How does a binder hold a surface where greasy and aromatic side chains sit among charges and exposed backbone? That is the problem posed by this site, a patch of helices and loops on DNA topoisomerase (ATP-hydrolyzing) from Ketobacter sp.

Here is the target sequence, possibly a single domain: MSDLPETEQPDPRDYLPDVRDGLTRRERVVLYCLHEAQKELGGRNVPTVMLYGRVVEYIDMSEAELQSILQRFIGFDR

We start from this 86-residue minibinder: SSDELIIEILIDLLIQELQAFYERENSLSAQEIEKVKGAYRPAMSILSNLGVSDKKVEELIREKLGGKAADEALEAMKKVKALAAQ

Co-folded model of the target and the binder:
Amino acid sequence: MSDLPETEQPDPRDYLPDVRDGLTRRERVVLYCLHEAQKELGGRNVPTVMLYGRVVEYIDMSEAELQSILQRFIGFDR
Amino acid sequence: SSDELIIEILIDLLIQELQAFYERENSLSAQEIEKVKGAYRPAMSILSNLGVSDKKVEELIREKLGGKAADEALEAMKKVKALAAQ
């Protein structure tokens, strides 16, 4: 039995940019969840807590990583 | 297809950014301008990787918004594109 103190590693494929569009799977999930939530709210601002709750249903992600991804694609705070 | 969905998502995000820029241009800080440039470049880069040219982006924005809203967003896009090229 291995006695190495290893933590569970995330799937490295989730961090690889897609060859065609350049999006990672983690970024794609965030953009998808944001888009769906915006449609439900009729274009109103999506609270970050709501978005986070949706994203974690698909993929294990910290709030810090979520903010980092959002900063890449959203210039204006709303 | 998944490409079409990603294109739709990015066009909608881009429209939101351009509309906000149009409404706020005269009151934007230098930091806010850099954030808009930073959001514009990756969106356009991903669209380009999917075979969607700048001209096609303009056509999709015009198709989606129509009328005055399209004119305003495309005016903003021209300005943001010029800023991102600096």
């Amino acid at each position: 039995m291995s006695d190495l103190p290893e933590t569970e590693q995330p799937d490295p494929r989730d961090y690889l940019p897609d060859v065609r569009d350049g999006l990672t799977r983690r970024e794609r999930v965030v953009l998808y969840c944001l888009h769906e939530a915006q449609k439900e709210l009729g274009g109103r601002n999506v609270p970050t807590v709501m978005l986070y709750g949706r994203v974690v249903e698909y993929i294990d992600m910290s709030e810090a990583e979520l903010q980092s991804i959002l900063q890449r694609f959203i210039g204006f705070d709303r | 297809s998944s490409d079409e969905l990603i294109i739709e998502i990015l066009i909608d995000l881009l429209i939101q950014e351009l509309q906000a820029f149009y409404e706020r241009e005269n009151s934007l800080s230098a930091q806010e301008i850099e954030k808009v440039k930073g959001a514009y470049r990756p969106a356009m880069s991903i669209l380009s990787n999917l075979g969607v040219s700048d001209k096609k982006v303009e056509e999709l924005i015009r198709e989606k918004l129509g009328g005055k809203a399209a004119d305003e967003a495309l005016e903003a896009m021209k300005k943001v594109k010029a800023l991102a090229a600096q």

Every structure and every verdict on binding here comes from computation, and none from measurement.

The binder's first helix runs past target Tyr32, His35 and Gln38 to the loop bearing Phe76. Its second helix reaches from that loop to target Asp21. Each variant is made from the running best, initially the starting design.

## Position 12

We begin with tyrosine in place of Asp12, a first-helix residue that rests against target His35 and hydrogen-bonds to it. For binding to the target, this replacement is predicted to be severely detrimental. No reliable pose emerges, so we can only infer that a bulky ring cannot stand in for a short carboxylate beside the histidine.

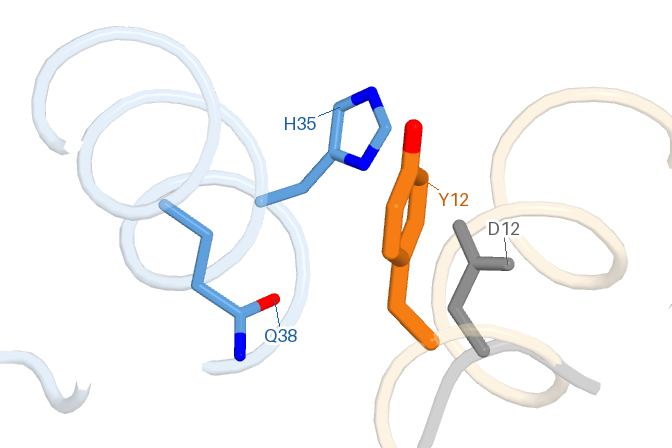
Tyrosine (orange) in place of Asp12 (gray), with target His35 and Gln38 (blue). Throughout, dashed lines are the polar contacts of just the one model drawn; only those that persist from model to model count as bonds in the text.

## Position 49

Next comes isoleucine in place of Asn49, which lies against target Asp21 from the second helix. In the prediction, this variant looks like a much worse binder than the running best. Its placement is uncertain, but a branched hydrocarbon is plausibly a poor neighbor for a carboxylate.

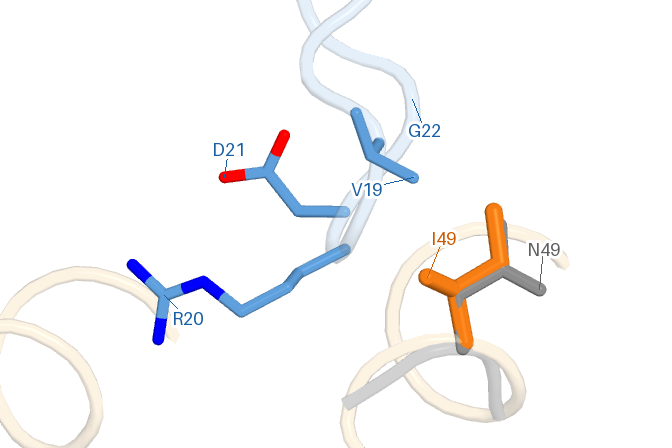
Isoleucine in place of Asn49, overlaid on the earlier pose, with target Arg20, Asp21 and Gly22.

## Position 17

Now take lysine in place of Glu17. This first-helix glutamate touches target Ile74 and Gly75 and hydrogen-bonds to the backbone of Gly75 and Phe76. Here is the call: predicted binding is sharply down. There is no dependable pose to inspect. Lysine's charged amine cannot accept hydrogen bonds from backbone amides, which may explain the loss.

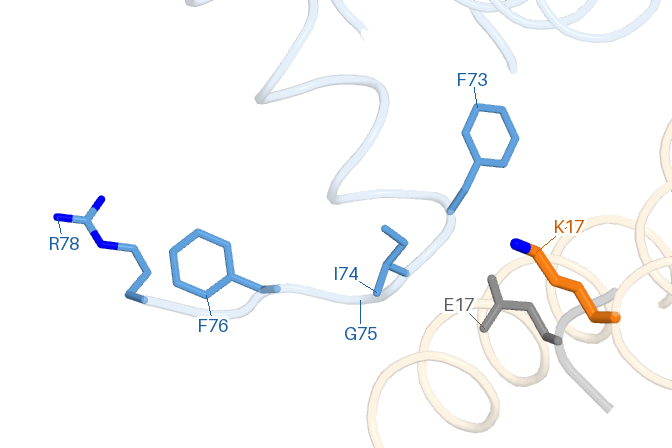
Lysine in place of Glu17, with target Ile74, Gly75 and Phe76.

## Position 28

In the binder's loop, we try isoleucine in place of Leu28, which leans on target Phe76. Carrying it, the binder is essentially unchanged in modelled binding. Isoleucine still meets the ring, and binder Glu32 joins it, while binder Ala39 loses target Phe73 and binder Pro42 loses target Arg72. Either isomer seems to serve, and leucine stays.

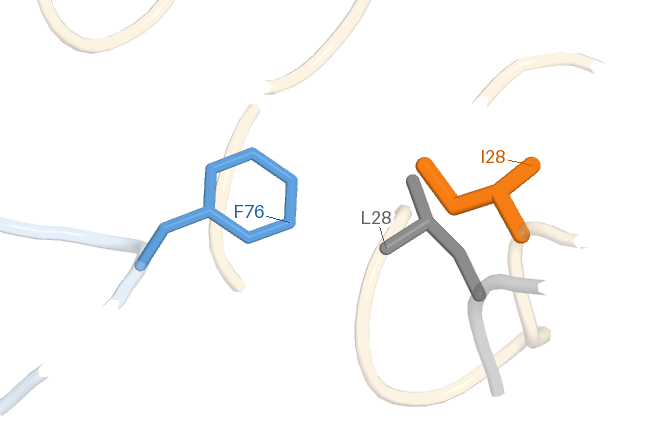
Isoleucine in place of Leu28, with target Phe76.

## Position 16

What about proline in place of Gln16, the first-helix residue that hydrogen-bonds to target Gln38? For predicted binding, the replacement is about neutral. Proline makes no lasting target contact, suggesting that this hydrogen bond is dispensable. The contacts don't explain why a helix breaker is tolerated here.

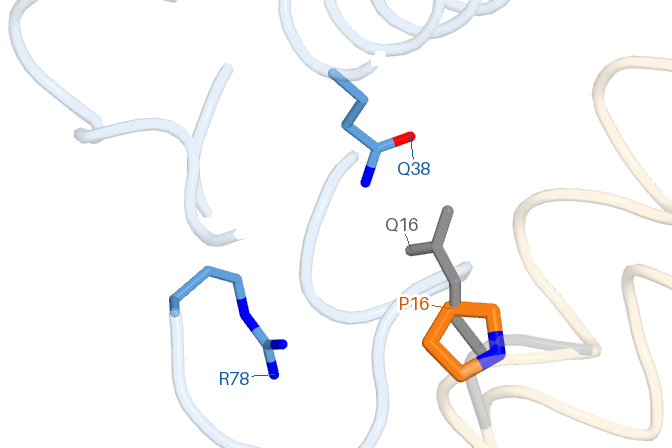
Proline in place of Gln16, with target Gln38 and Arg78.

## Position 17, with glutamine

We return to the glutamate that engages the backbone of target Gly75 and Phe76, with glutamine in place of Glu17. As modelled, this variant looks like neither a better nor a worse binder than the running best. Glutamine keeps the Ile74 contact and the hydrogen bond to Phe76. Target Arg78 also gains a contact with binder Ala20 and a salt bridge with binder Glu23. Accepting a hydrogen bond may matter more here than carrying a negative charge.

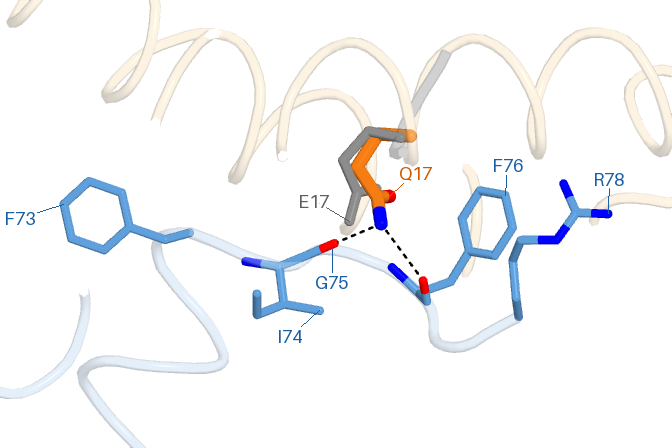
Glutamine in place of Glu17, with target Ile74, Phe76 and Arg78.

## Position 9

Consider methionine in place of Ile9, which sits on the first helix against target Leu31 and His35. The call is that computed binding is down. Methionine keeps both partners and adds target Tyr32, so the contacts alone don't explain it. Perhaps its flexible chain costs more to hold still.

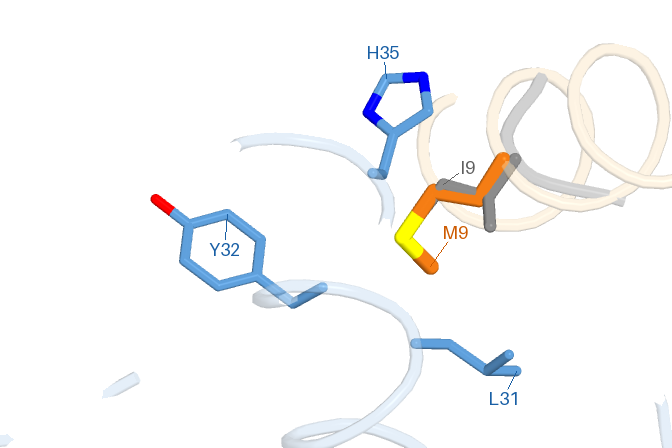
Methionine in place of Ile9, with target Leu31, Tyr32 and His35.

## Position 17, with methionine

Now we put methionine in place of Glu17, again at the backbone of target Gly75 and Phe76. Relative to the running best, the binder is impaired in predicted binding. Methionine only grazes Phe76, and binder Asp12 no longer nestles against target His35. Together with lysine and glutamine, this suggests that the position needs a good hydrogen-bond acceptor.

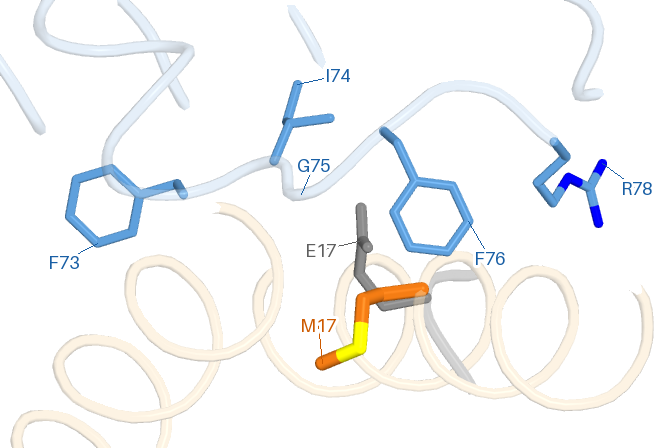
Methionine in place of Glu17, with target Ile74, Gly75 and Phe76.

## Position 36

On the second helix, we try proline in place of Val36, another neighbor of target Phe76. For binding, this is computed to be strongly detrimental. The binder cannot be placed with confidence. Proline lacks the amide hydrogen that a helix uses, so it may distort the support around that ring.

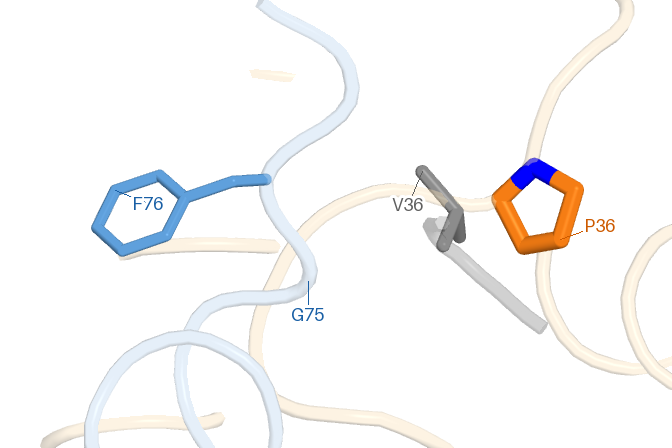
Proline in place of Val36, with target Gly75 and Phe76.

## Position 21

Next is methionine in place of Phe21, whose ring meets target Phe76 from the first helix. This variant looks about level with the running best in predicted binding. Methionine merely brushes Phe76, so the pairing of rings appears optional, perhaps because other binder residues surround it. We are still working from the starting design.

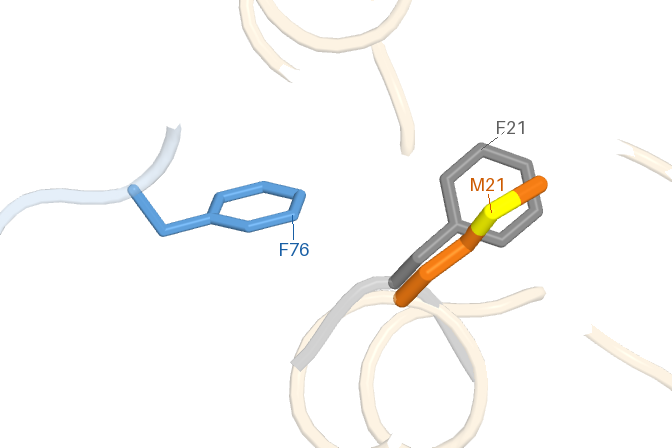
Methionine in place of Phe21, with target Phe76.

## Position 46

Take valine in place of Ile46, a second-helix residue touching target Asp21, Leu23 and Phe73. Here is the call: predicted binding is up, by a wide margin. Valine, one carbon smaller, keeps Asp21 and Leu23 but lets go of Phe73. The contacts offer no clear explanation, though less bulk may let the helix settle more comfortably. Val46 is carried forward.

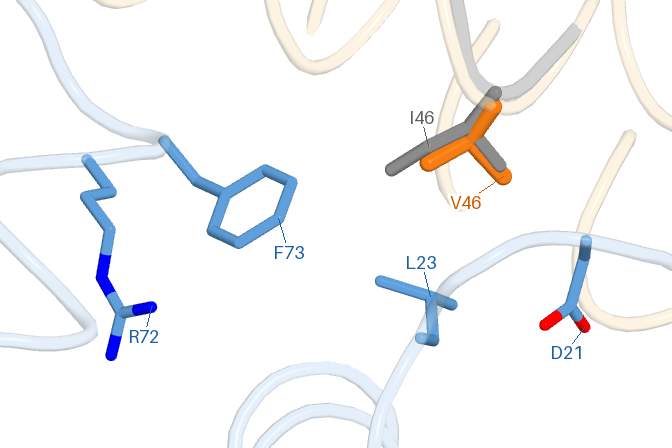
Valine in place of Ile46, with target Asp21, Leu23 and Phe73.

## Position 35

On that background comes methionine in place of Lys35, which lies against target Gly75 from the second helix. Carrying it, the binder is expected to bind less well than the running best. The Gly75 contact persists, so the cause may be the loss of a polar tip that suits the surrounding water. Lysine stays.

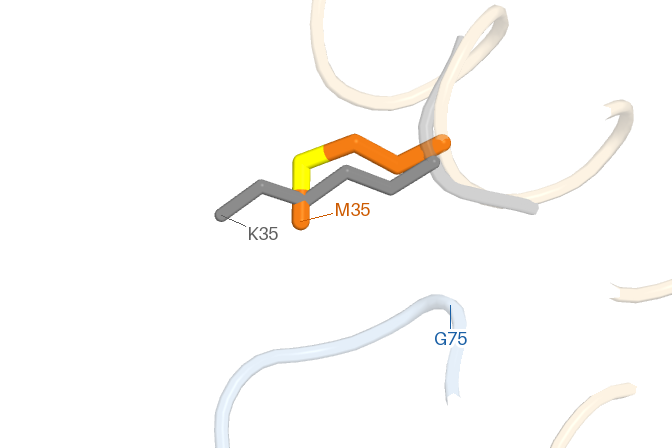
Methionine in place of Lys35, with target Gly75.

## Position 42

Now consider alanine in place of Pro42, which in the running best touches target Arg72 and Phe73. For binding to the target, the replacement is predicted to be beneficial. Alanine keeps both partners, while binder Glu17 stops resting on target Gly75. The gain may come from within the binder, since alanine suits its second helix better than proline. Ala42 joins Val46 in the running best.

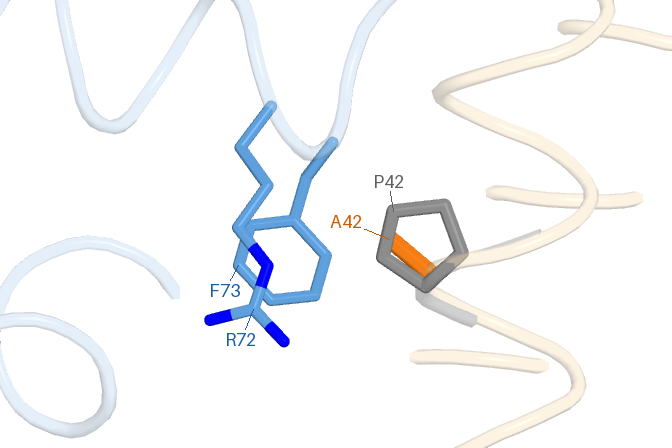
Alanine in place of Pro42, with target Arg72 and Phe73.

## Position 39

One helical turn away, we try valine in place of Ala39, which faces target Phe73 and Ile74. In the model, this variant looks like a worse binder than the running best. Valine additionally reaches target Arg72 and Gly75, and binder Glu17 rests on Gly75 again. Those extra contacts may signal crowding, and valine is also a poorer helix former. Alanine stays.

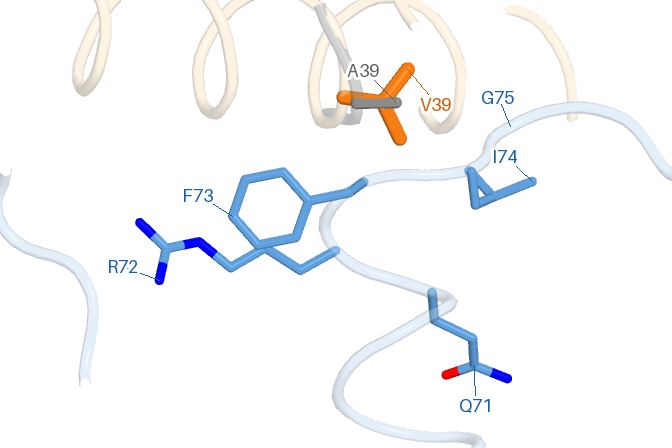
Valine in place of Ala39, with target Arg72, Phe73, Ile74 and Gly75.

## Position 49, with lysine

Next we put lysine in place of Asn49, which by now both touches target Asp21 and hydrogen-bonds to its backbone. The call is that modelled binding is up. Lysine keeps the contact without the hydrogen bond, and binder Glu17 settles back on target Gly75. A positive charge near Asp21 plausibly helps, although no salt bridge appears; a polar setting would also fit the isoleucine result. Lys49 is carried forward.

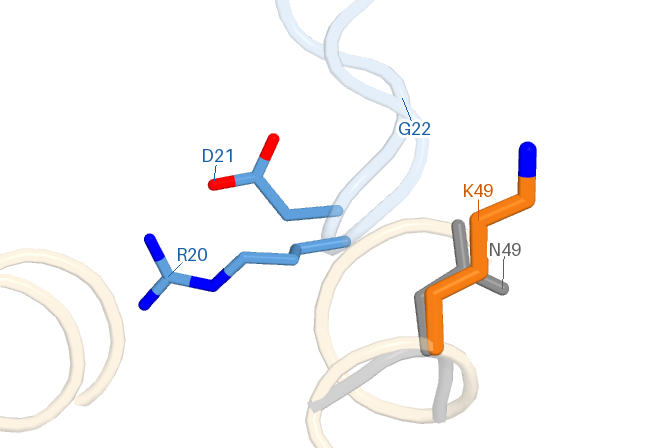
Lysine in place of Asn49, with target Arg20, Asp21 and Gly22.

## Position 6

On the first helix, take threonine in place of Ile6, currently in contact with target Leu23. With this replacement, the binder is about unchanged in predicted binding. Threonine trades that contact for a hydrogen bond to target Arg28, and binder Gln16 picks up target Arg44. The gains and the loss may cancel, and isoleucine stays.

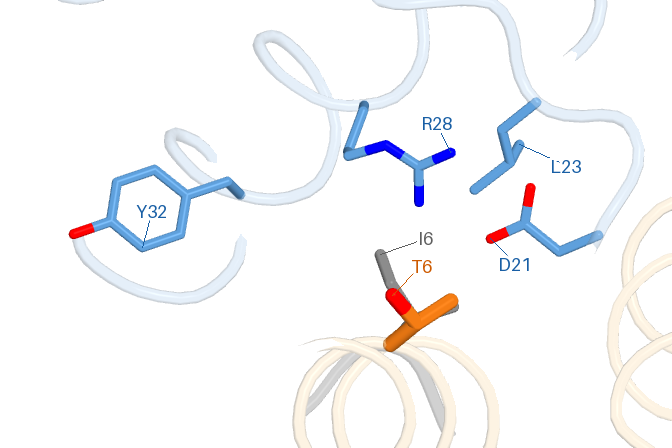
Threonine in place of Ile6, with target Leu23 and Arg28.

## Position 35, with asparagine

We revisit the neighbor of target Gly75, with asparagine in place of Lys35. For computed binding, this is roughly neutral. Asparagine still touches Gly75, though binder Glu17 no longer lies against it. Set beside methionine, tried on an earlier background, this suggests that polarity matters more than charge here. Lysine is retained.

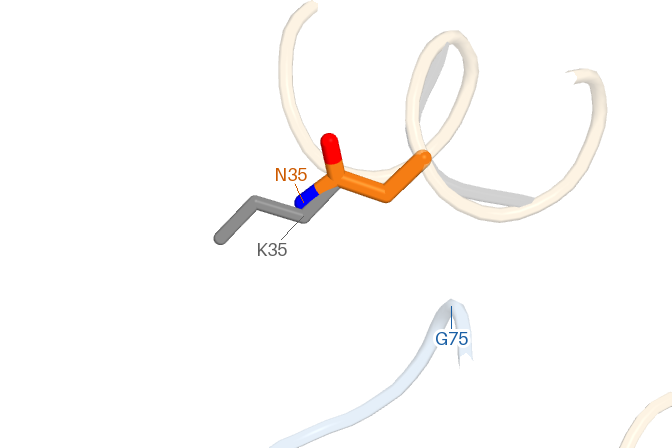
Asparagine in place of Lys35, with target Gly75.

## Position 13

Now take valine in place of Leu13, a first-helix residue that only skims target Leu31, Leu34 and Gln38. The variant is predicted to bind neither better nor worse than the running best. Valine lightly brushes target Leu34, Phe73 and Ile74; binder Val46 gains Phe73, and binder Glu17 eases off target Gly75. Such faint contacts at position 13 probably contribute little, and leucine stays.

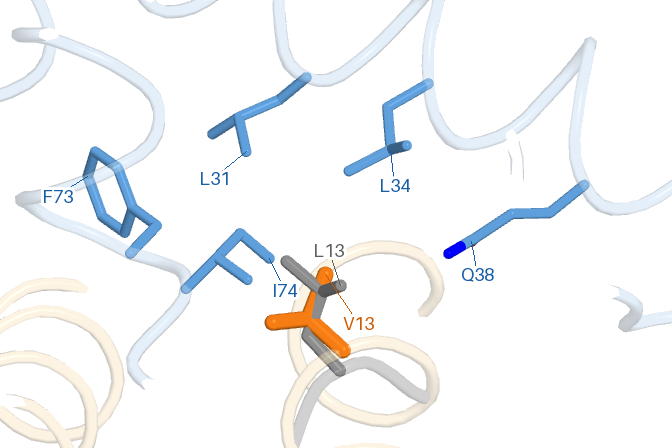
Valine in place of Leu13, with target Leu31, Leu34, Gln38, Phe73 and Ile74.

## What the target wants

The best design overall carries Val46, Ala42 and Lys49. Its interface is modelled with confidence, and it is predicted to bind far better than the start.

Here is its sequence: SSDELIIEILIDLLIQELQAFYERENSLSAQEIEKVKGAYRAAMSVLSKLGVSDKKVEELIREKLGGKAADEALEAMKKVKALAAQ

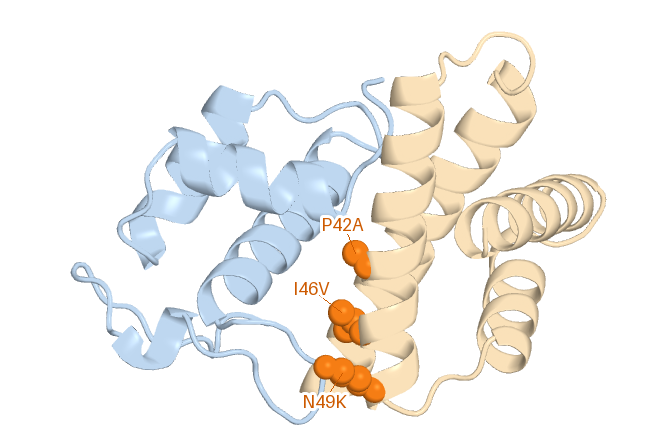
The final complex, with the target pale blue, the binder pale orange, and the changed binder side chains Ala42, Val46 and Lys49 as orange spheres.

On the binder's first helix, the predictions favor isoleucine at position 9 against target Leu31 and His35, aspartate at 12 beside His35, and a hydrogen-bond acceptor, glutamate or glutamine, at 17 for the target's loop backbone. Binder positions 21, 28 and 36 give target Phe76 hydrophobic company, with some freedom of shape at 21 and 28.

On the second helix, they favor small side chains: alanine at 39 and 42 against target Phe73, and valine at 46 against target Leu23. To either side they favor polarity, with lysine or asparagine at 35 and lysine at 49 near target Asp21.

They argue against hydrophobic replacements at binder positions 17, 35 and 49, lysine at 17, a bulky ring at 12, proline at 36, and methionine at 9 or valine at 39, even though those last two touch more of the target.